# Shaping a minibinder against a DUF4873 protein

A phenylalanine sits near the end of the target's chain, its ring exposed on a loop rich in proline and leucine. Together with a short hairpin and neighbouring strands, that loop forms the site we examine on a DUF4873 domain-containing protein from Mycobacteriaceae.

Target sequence: MSDLYDGPATVSVRGVERTVRVQLCGRLDPIDGRYHWQGTVYDALPEGTKLPQPATLSVGGSSADARITERPPQGGYSVTGVGSPPFPLPEFALT

Starting design, a 91-residue helical minibinder: SYSPEEIIRIHKEVIRRLVREAGLPKEAEDEMIREAEKVVRGGKDPAHYFIYAQPIVWKVFRKYRPDASYDAIYELFRLFKRLYREAIRRH

This is the structural model for those sequences.
């Protein structure tokens, strides 16, 4: 079972921020015991961005290191990360 | 909002039930609780404590069940997720 987020985010590439739409999912990987998340960034990245590209992806008050990896044929930019995701898991939040 | 003490209490409840249902020994429970308490007291983002607890549960489970299949680990995490949701709902 995977956790899902579909909505706005901020992507930062080399310190340049963009408000973007994302669709992200994540789950625990039983092989390494770490949380893996991935998805698509749908809006344009800062001019001159080359792939693969380290980035920071933020949703609300949370941010995570990310890697923008490729442009899939269906559009957007593929993004991945390991560890705490940038999106909330509201059904499990203790805040 | 939850205090750190309330968060620790919730994690203890979840871990105790997880260990019992998974058939793990008391030593595994004690180890998981100690490590979870360190995460809470270390001030990590409370919105993601469930995420931070996963590698702890994975590491301890693998220690006591080193030959467990990936399917067994997956089922452990389905159980952990369910128990965590139930505990939050009660508090």
């Amino acid at each position: 079972m995977s956790d899902l987020y579909d909505g706005p985010a901020t992507v930062s590439v080399r310190g340049v921020e963009r408000t973007v739409r994302v669709q992200l999912c994540g789950r625990l990987d039983p092989i390494d015991g770490r949380y893996h998340w991935q998805g698509t960034v749908y809006d344009a990245l800062p001019e001159g961005t080359k792939l693969p590209q380290p980035a920071t992806l933020s949703v609300g008050g949370s941010s995570a290191d990310a890697r923008i990896t490729e442009r899939p044929p269906q559009g957007g930019y593929s993004v991945t990360g390991v560890g705490s995701p940038p999106f909330p898991l509201p059904e499990f939040a203790l805040t | 909002s939850y205090s750190p003490e309330e968060i620790i209490r919730i994690h203890k409840e979840v871990i105790r039930r997880l260990v019992r249902e998974a058939g793990l020994p008391k030593e595994a429970e004690d180890e998981m609780i100690r490590e979870a308490e360190k995460v809470v007291r270390g001030g990590k983002d409370p919105a993601h404590y469930f995420i931070y607890a996963q590698p702890i549960v994975w590491k301890v489970f693998r220690k006591y069940r080193p030959d467990a299949s990936y399917d067994a680990i997956y089922e452990l995490f389905r159980l952990f997720k369910r128990l965590y949701r139930e505990a939050i709902r009660r508090h």

All structures and binding effects here are model predictions, not experimental findings. Mutations always belong to the binder, and each variant is made from and compared with the reference, the best design up to that point.

## Helix 1 and the central face

Problem: Predict the direction in which A22Y shifts affinity for the target.

Solution: Downward; predicted affinity drops steeply. Binder A22, in helix 1, has no steady contact with the target, yet with tyrosine there the model finds no reliable docking. Contacts cannot explain this, though the large ring may disturb the binder's own packing.

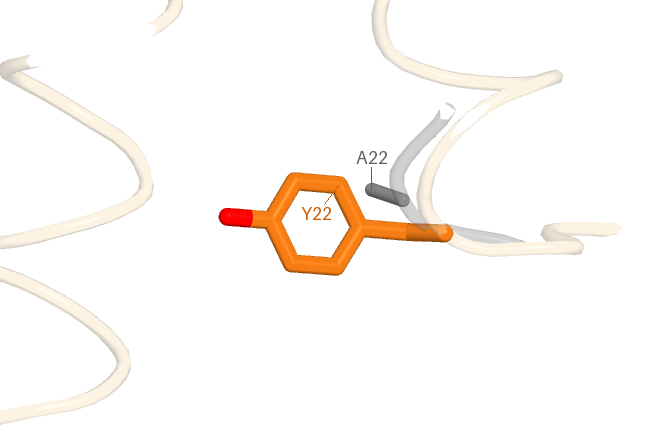
A22Y, with the old side chain gray and the new one orange; target residues, blue in these close-ups, are too distant to appear. In every panel, a dashed line is a polar contact in that particular model; some don't hold up in repeat predictions, and the text doesn't count them.

Problem: Would Q54L be expected to leave the binder holding the target any differently from the reference?

Solution: Yes, more strongly, the model predicts. In helix 3, glutamine rests against target L28, whereas leucine also reaches G33 and R34. Elsewhere, binder H48 gains a hydrogen bond to target S84, binder F50 meets target L28, and binder I51 meets target G83. A nonpolar side chain plausibly suits a leucine neighbour. Q54L joins the reference.

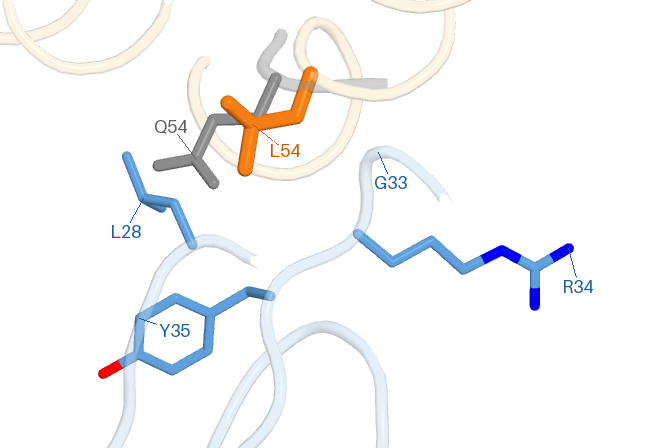
Q54L beside target L28, G33, R34 and Y35.

Problem: Predict the effect of H48N/I51H on complex formation.

Solution: Complex formation is predicted to be strongly disfavoured. In the reference, loop residue H48 hydrogen-bonds to target S84, and I51 in helix 3 lies against target Y35, G83 and L89. The variant has no dependable pose. A polar histidine may fit that oily patch poorly, or asparagine may be a poor substitute at 48; the pair cannot be separated.

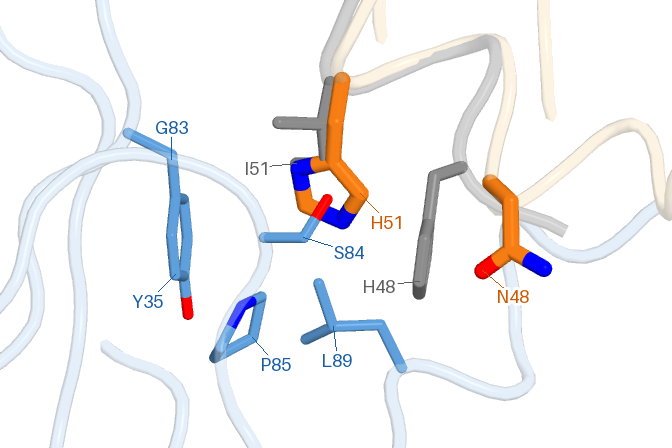
H48N/I51H with target Y35, G83, S84, P85 and L89.

Problem: Would Y84E be expected to raise or lower binding?

Solution: It is predicted to lower it, and by a lot. Binder Y84, in helix 4, leans on target F92, the phenylalanine we began with. Glutamate leaves the docking unresolved, probably because it replaces ring-to-ring packing with a charge against a nonpolar surface.

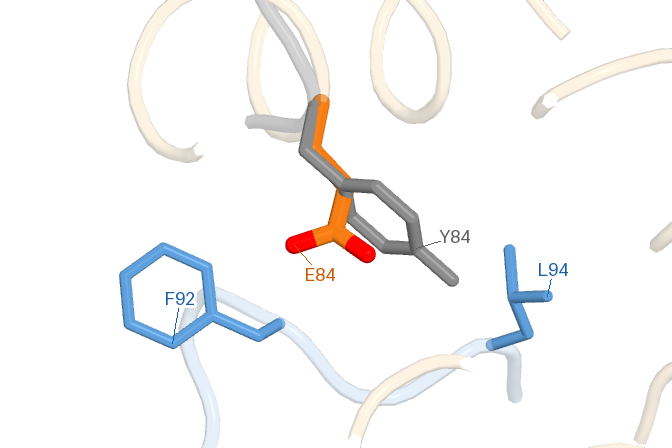
Y84E near target F92 and L94.

Problem: Is predicted binding lost with L54K?

Solution: Yes, predicted binding declines sharply. Leucine covers target L28, G33 and R34, but lysine yields no convincing complex. Its positive charge would presumably be partly buried, with a target arginine nearby.

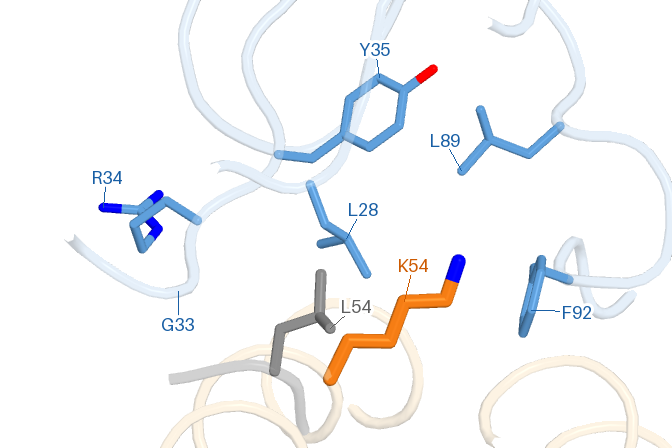
L54K among target L28, G33, R34, Y35, L89 and F92.

## The hairpin tip and the flanking contacts

Problem: Which way does W58F shift predicted affinity?

Solution: Downward, and far, in the prediction. Binder W58, in helix 3, lies across target I31, D32 and G33 at the hairpin tip and hydrogen-bonds to the backbone of P30. With phenylalanine, no trustworthy pose emerges. The smaller ring lacks the indole NH, so aromatic character alone seems insufficient.

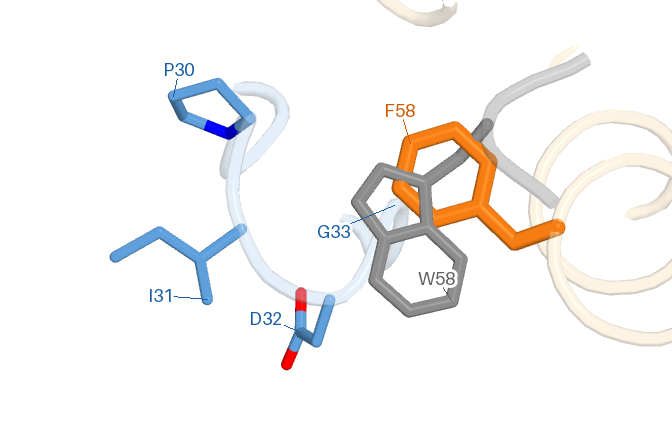
W58F at target P30, I31, D32 and G33.

Problem: Would P55A/Y70D make the modelled binder hold the target any differently?

Solution: No, predicted binding is essentially the same. Position 55 in helix 3 only grazes target G33 with either residue. In helix 4, Y70 rests on target P30 and I31, which aspartate hardly reaches. Meanwhile binder D45 gains a hydrogen bond to target S62, and binder H48 switches from target S84 to the P85 backbone. Gains may offset losses, and the reference stays.

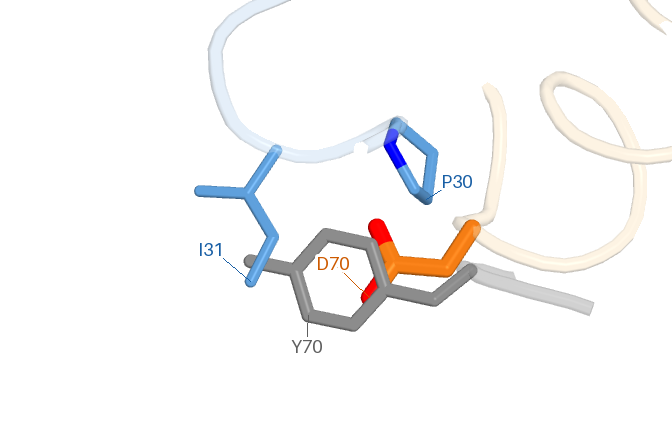
Y70D beside target P30 and I31.

Problem: What is I7L predicted to do to complex formation?

Solution: It is predicted to leave complex formation about unaffected. Both side chains reach from helix 1 to target L94, and their similar size and nonpolar character probably make them interchangeable. Binder H48 loses its hydrogen bond to target S84 without evident cost. The mutation is not kept.

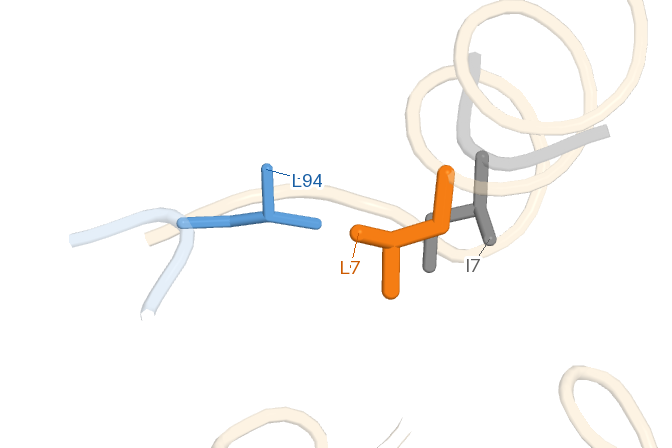
I7L against target L94.

Problem: Relative to the reference, is W58E predicted to raise or lower binding?

Solution: Lower it greatly, by the model's estimate. Tryptophan's cover of the hairpin tip gives way to an uncertain docking. Like phenylalanine, glutamate cannot donate a hydrogen bond to the target P30 backbone, and it may also repel target D32.

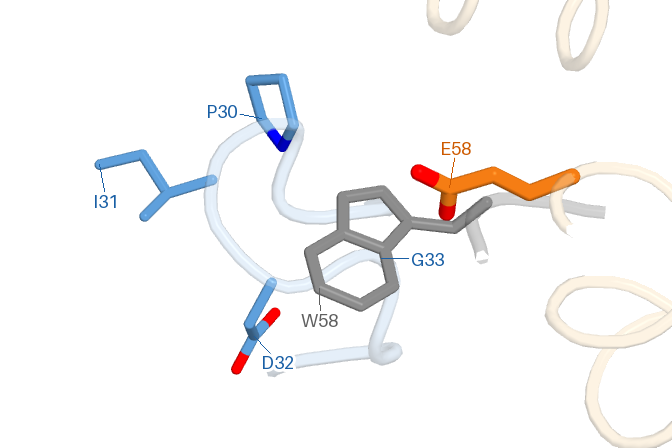
W58E at target P30, I31, D32 and G33.

Problem: Is binding expected to be lost with Y70G?

Solution: Yes, computed binding falls a long way. Where tyrosine covers target P30 and I31, glycine only brushes P30. Binder Y74 and F77 also lose contacts with target P30 and D29, respectively. Since aspartate is tolerated here alongside P55A, the missing ring may not be the whole cause; glycine could also loosen helix 4.

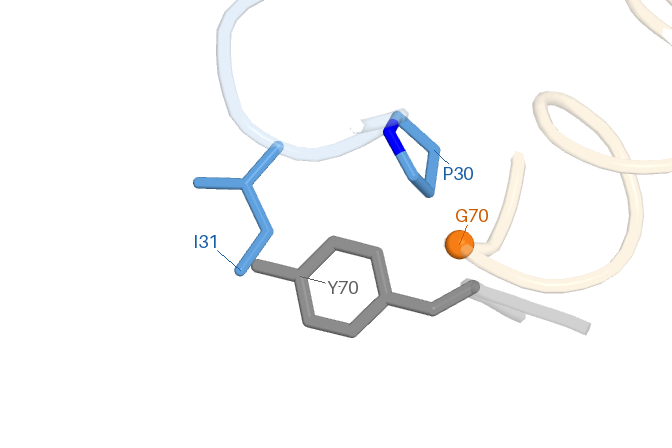
Y70G near target P30 and I31.

Problem: Predict how H11I/Y74K shifts affinity.

Solution: In neither direction; computed affinity is about unchanged. Binder H11 in helix 1 scarcely meets target L94, and isoleucine has no lasting contact. In helix 4, K74 touches target P30 just as tyrosine does, perhaps through its hydrocarbon stem. Binder R85 and I88 slip off target F92 with no clear net penalty. Neither mutation is carried forward.

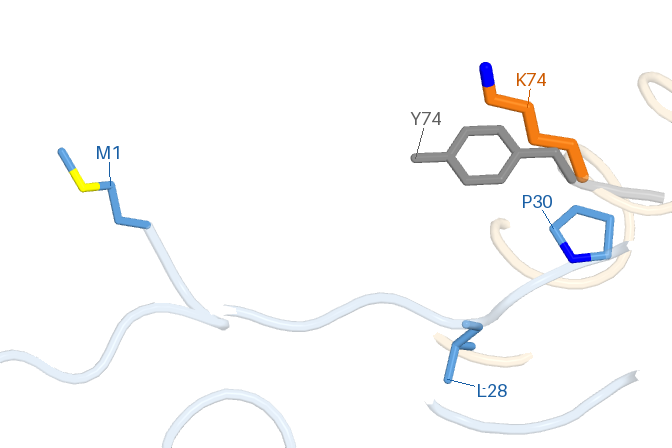
Y74K with target M1, L28 and P30.

Problem: Would W58F/Y70D be expected to bind any differently from the reference?

Solution: Yes, much more weakly, according to the model. This time a pose forms. Binder F58 contacts target L28 and G33, but tryptophan's hydrogen bond to P30 and its packing on I31 and D32 are gone. Binder D70 has almost no hold on target I31. W58F alone already fares badly, making it the likelier cause.

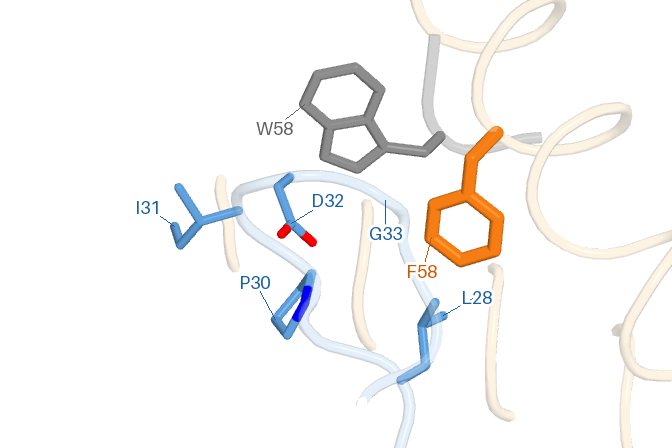
W58F among target L28, P30, I31, D32 and G33.

## The surface around target L28 and F92

Problem: Predict the outcome of L54F/F77A for complex formation.

Solution: The complex is predicted to be heavily disfavoured. Binder F54 keeps leucine's contact with target L28 but gives up G33 and R34. In helix 4, F77 spans target L28, D29, P30 and G33, while alanine only skims L28. The added ring apparently does not replace the removed one, though either mutation could be responsible.

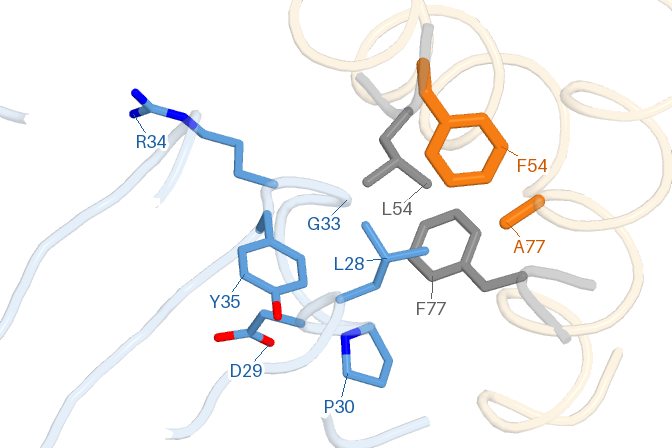
L54F/F77A with target L28, D29, P30, G33, R34 and Y35.

Problem: Would K81P be expected to raise or lower binding?

Solution: Lower it severely, the model predicts. Binder K81 lies along target F92, and the proline variant has no credible docking. Proline lacks both lysine's reach and the backbone NH that a helix needs, so it may distort helix 4 and displace other contacts.

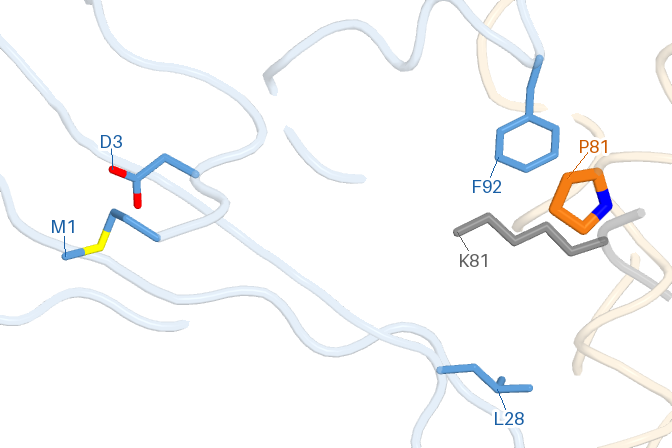
K81P near target M1, D3, L28 and F92.

Problem: Is modelled binding lost with F50Y?

Solution: No, it is predicted to be preserved. Binder F50 in helix 3 touches target L28 and F92, and tyrosine retains only F92. Keeping a ring against that phenylalanine may be enough. With no clear gain, the reference retains F50.

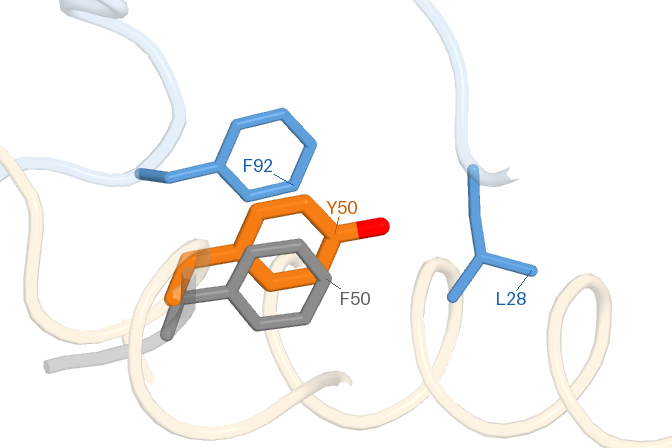
F50Y with target L28 and F92.

Problem: In which direction does F50L/Y70R move computed affinity?

Solution: Downward; a large drop is predicted. The original rings cover target L28 and F92 from position 50, and target P30 and I31 from position 70. With both replaced, the model cannot place the binder reliably. Leucine may fill too little space, or arginine may suit the nonpolar tip poorly; neither is tested alone.

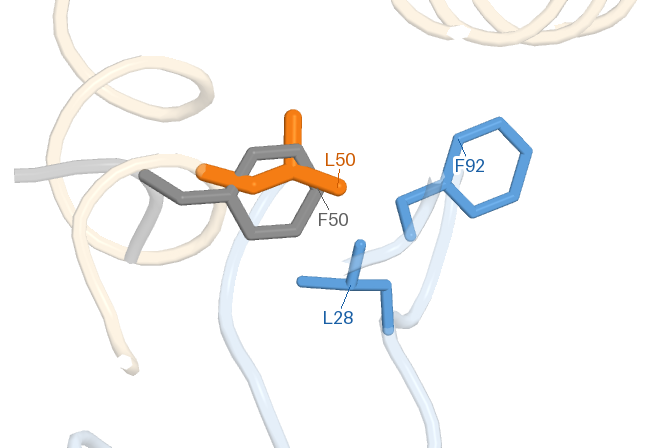
F50L with target L28 and F92.

Problem: Is P55T/F77K predicted to change how tightly the binder holds on?

Solution: Yes, it is expected to hold far more weakly. Like proline, threonine at 55 makes only glancing contact. Binder K77 abandons phenylalanine's patch on the hairpin, forming a salt bridge with target D3 and a hydrogen bond to the M1 backbone, and the whole pose shifts. These polar bonds seem not to repay the lost packing, although P55T may contribute.

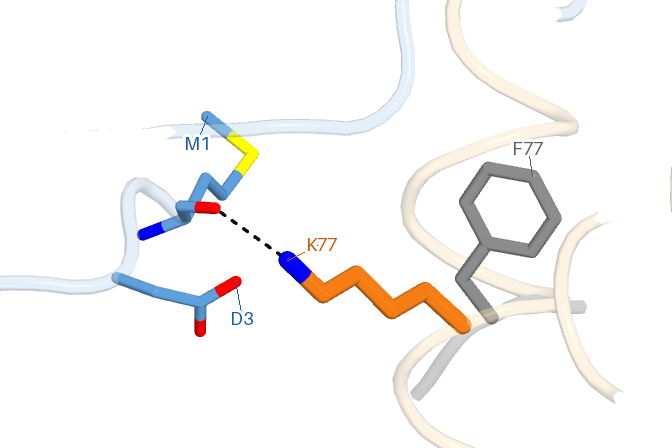
F77K with target M1 and D3.

## Helix 3 and its approach

Problem: Predict the effect of A47Y/P55A on complex formation.

Solution: Complex formation is predicted to be favoured. In the loop before helix 3, A47 only just reaches target F92 and A93, whereas tyrosine packs against T95. Position 55 still grazes target G33. Binder H48 trades its hydrogen bond with target S84 for one to the F87 backbone, and binder H48 and I51 both settle on target P85. Tyrosine may add useful surface and alanine may steady the helix, but neither is isolated. Both enter the reference.

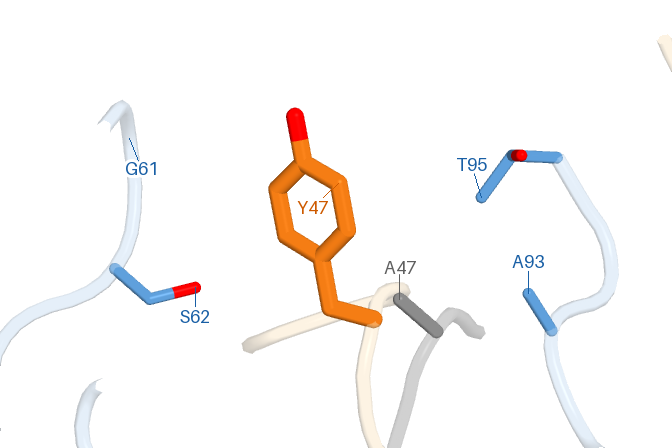
A47Y with target G61, S62, A93 and T95.

Problem: Relative to this reference, would G42S/L54Q be expected to raise or lower binding?

Solution: Raise it, according to the prediction. Position 42 in helix 2 has no steady target contact before or after. Position 54 now touches only target L28 as leucine, and the restored glutamine does the same. Elsewhere, binder K81 forms a salt bridge with target D3, and binder F50 moves from target L28 to L89. The mutated residues' own contacts do not explain the gain. Leucine's earlier advantage may depend on its surroundings, or serine may supply the benefit. Both mutations are kept.

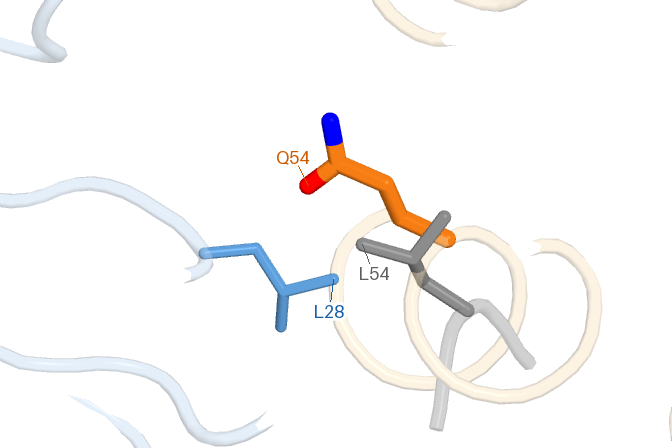
L54Q against target L28.

## The whole interface

The best design carries G42S/A47Y/P55A, with position 54 back at glutamine. Its modelled interface is confident, and it is predicted to bind far better than the starting design.

Final design: SYSPEEIIRIHKEVIRRLVREAGLPKEAEDEMIREAEKVVRSGKDPYHYFIYAQAIVWKVFRKYRPDASYDAIYELFRLFKRLYREAIRRH

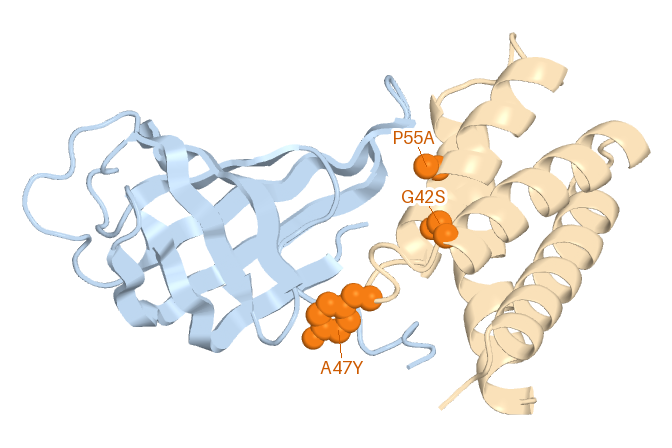
The final complex, with the target pale blue, the binder pale orange and side chains that differ from the start as orange spheres.

At the target's hairpin, the predictions favour tryptophan at binder position 58, hydrogen-bonded to the P30 backbone, and phenylalanine at 77, covering L28 and P30. Binder position 54 suits a medium-sized, uncharged side chain, either leucine or glutamine.

Along the target's terminal loop, they favour rings at binder positions 50 and 84 against F92, and an aliphatic residue at 7 against L94. Binder I51 covers target Y35, P85 and L89, while binder H48 hydrogen-bonds to the loop's backbone. Binder K81 and R85 pair with target D3 and E91. Tyrosine at 47, which ends up against target G61, is favoured together with alanine at 55.

The predictions argue against charges at binder positions 54, 58 and 84, and against variants that remove the ring at 77. They also disfavour glycine at 70 and proline at 81 within helix 4, and a bulky ring at 22, even though that position lies away from the target.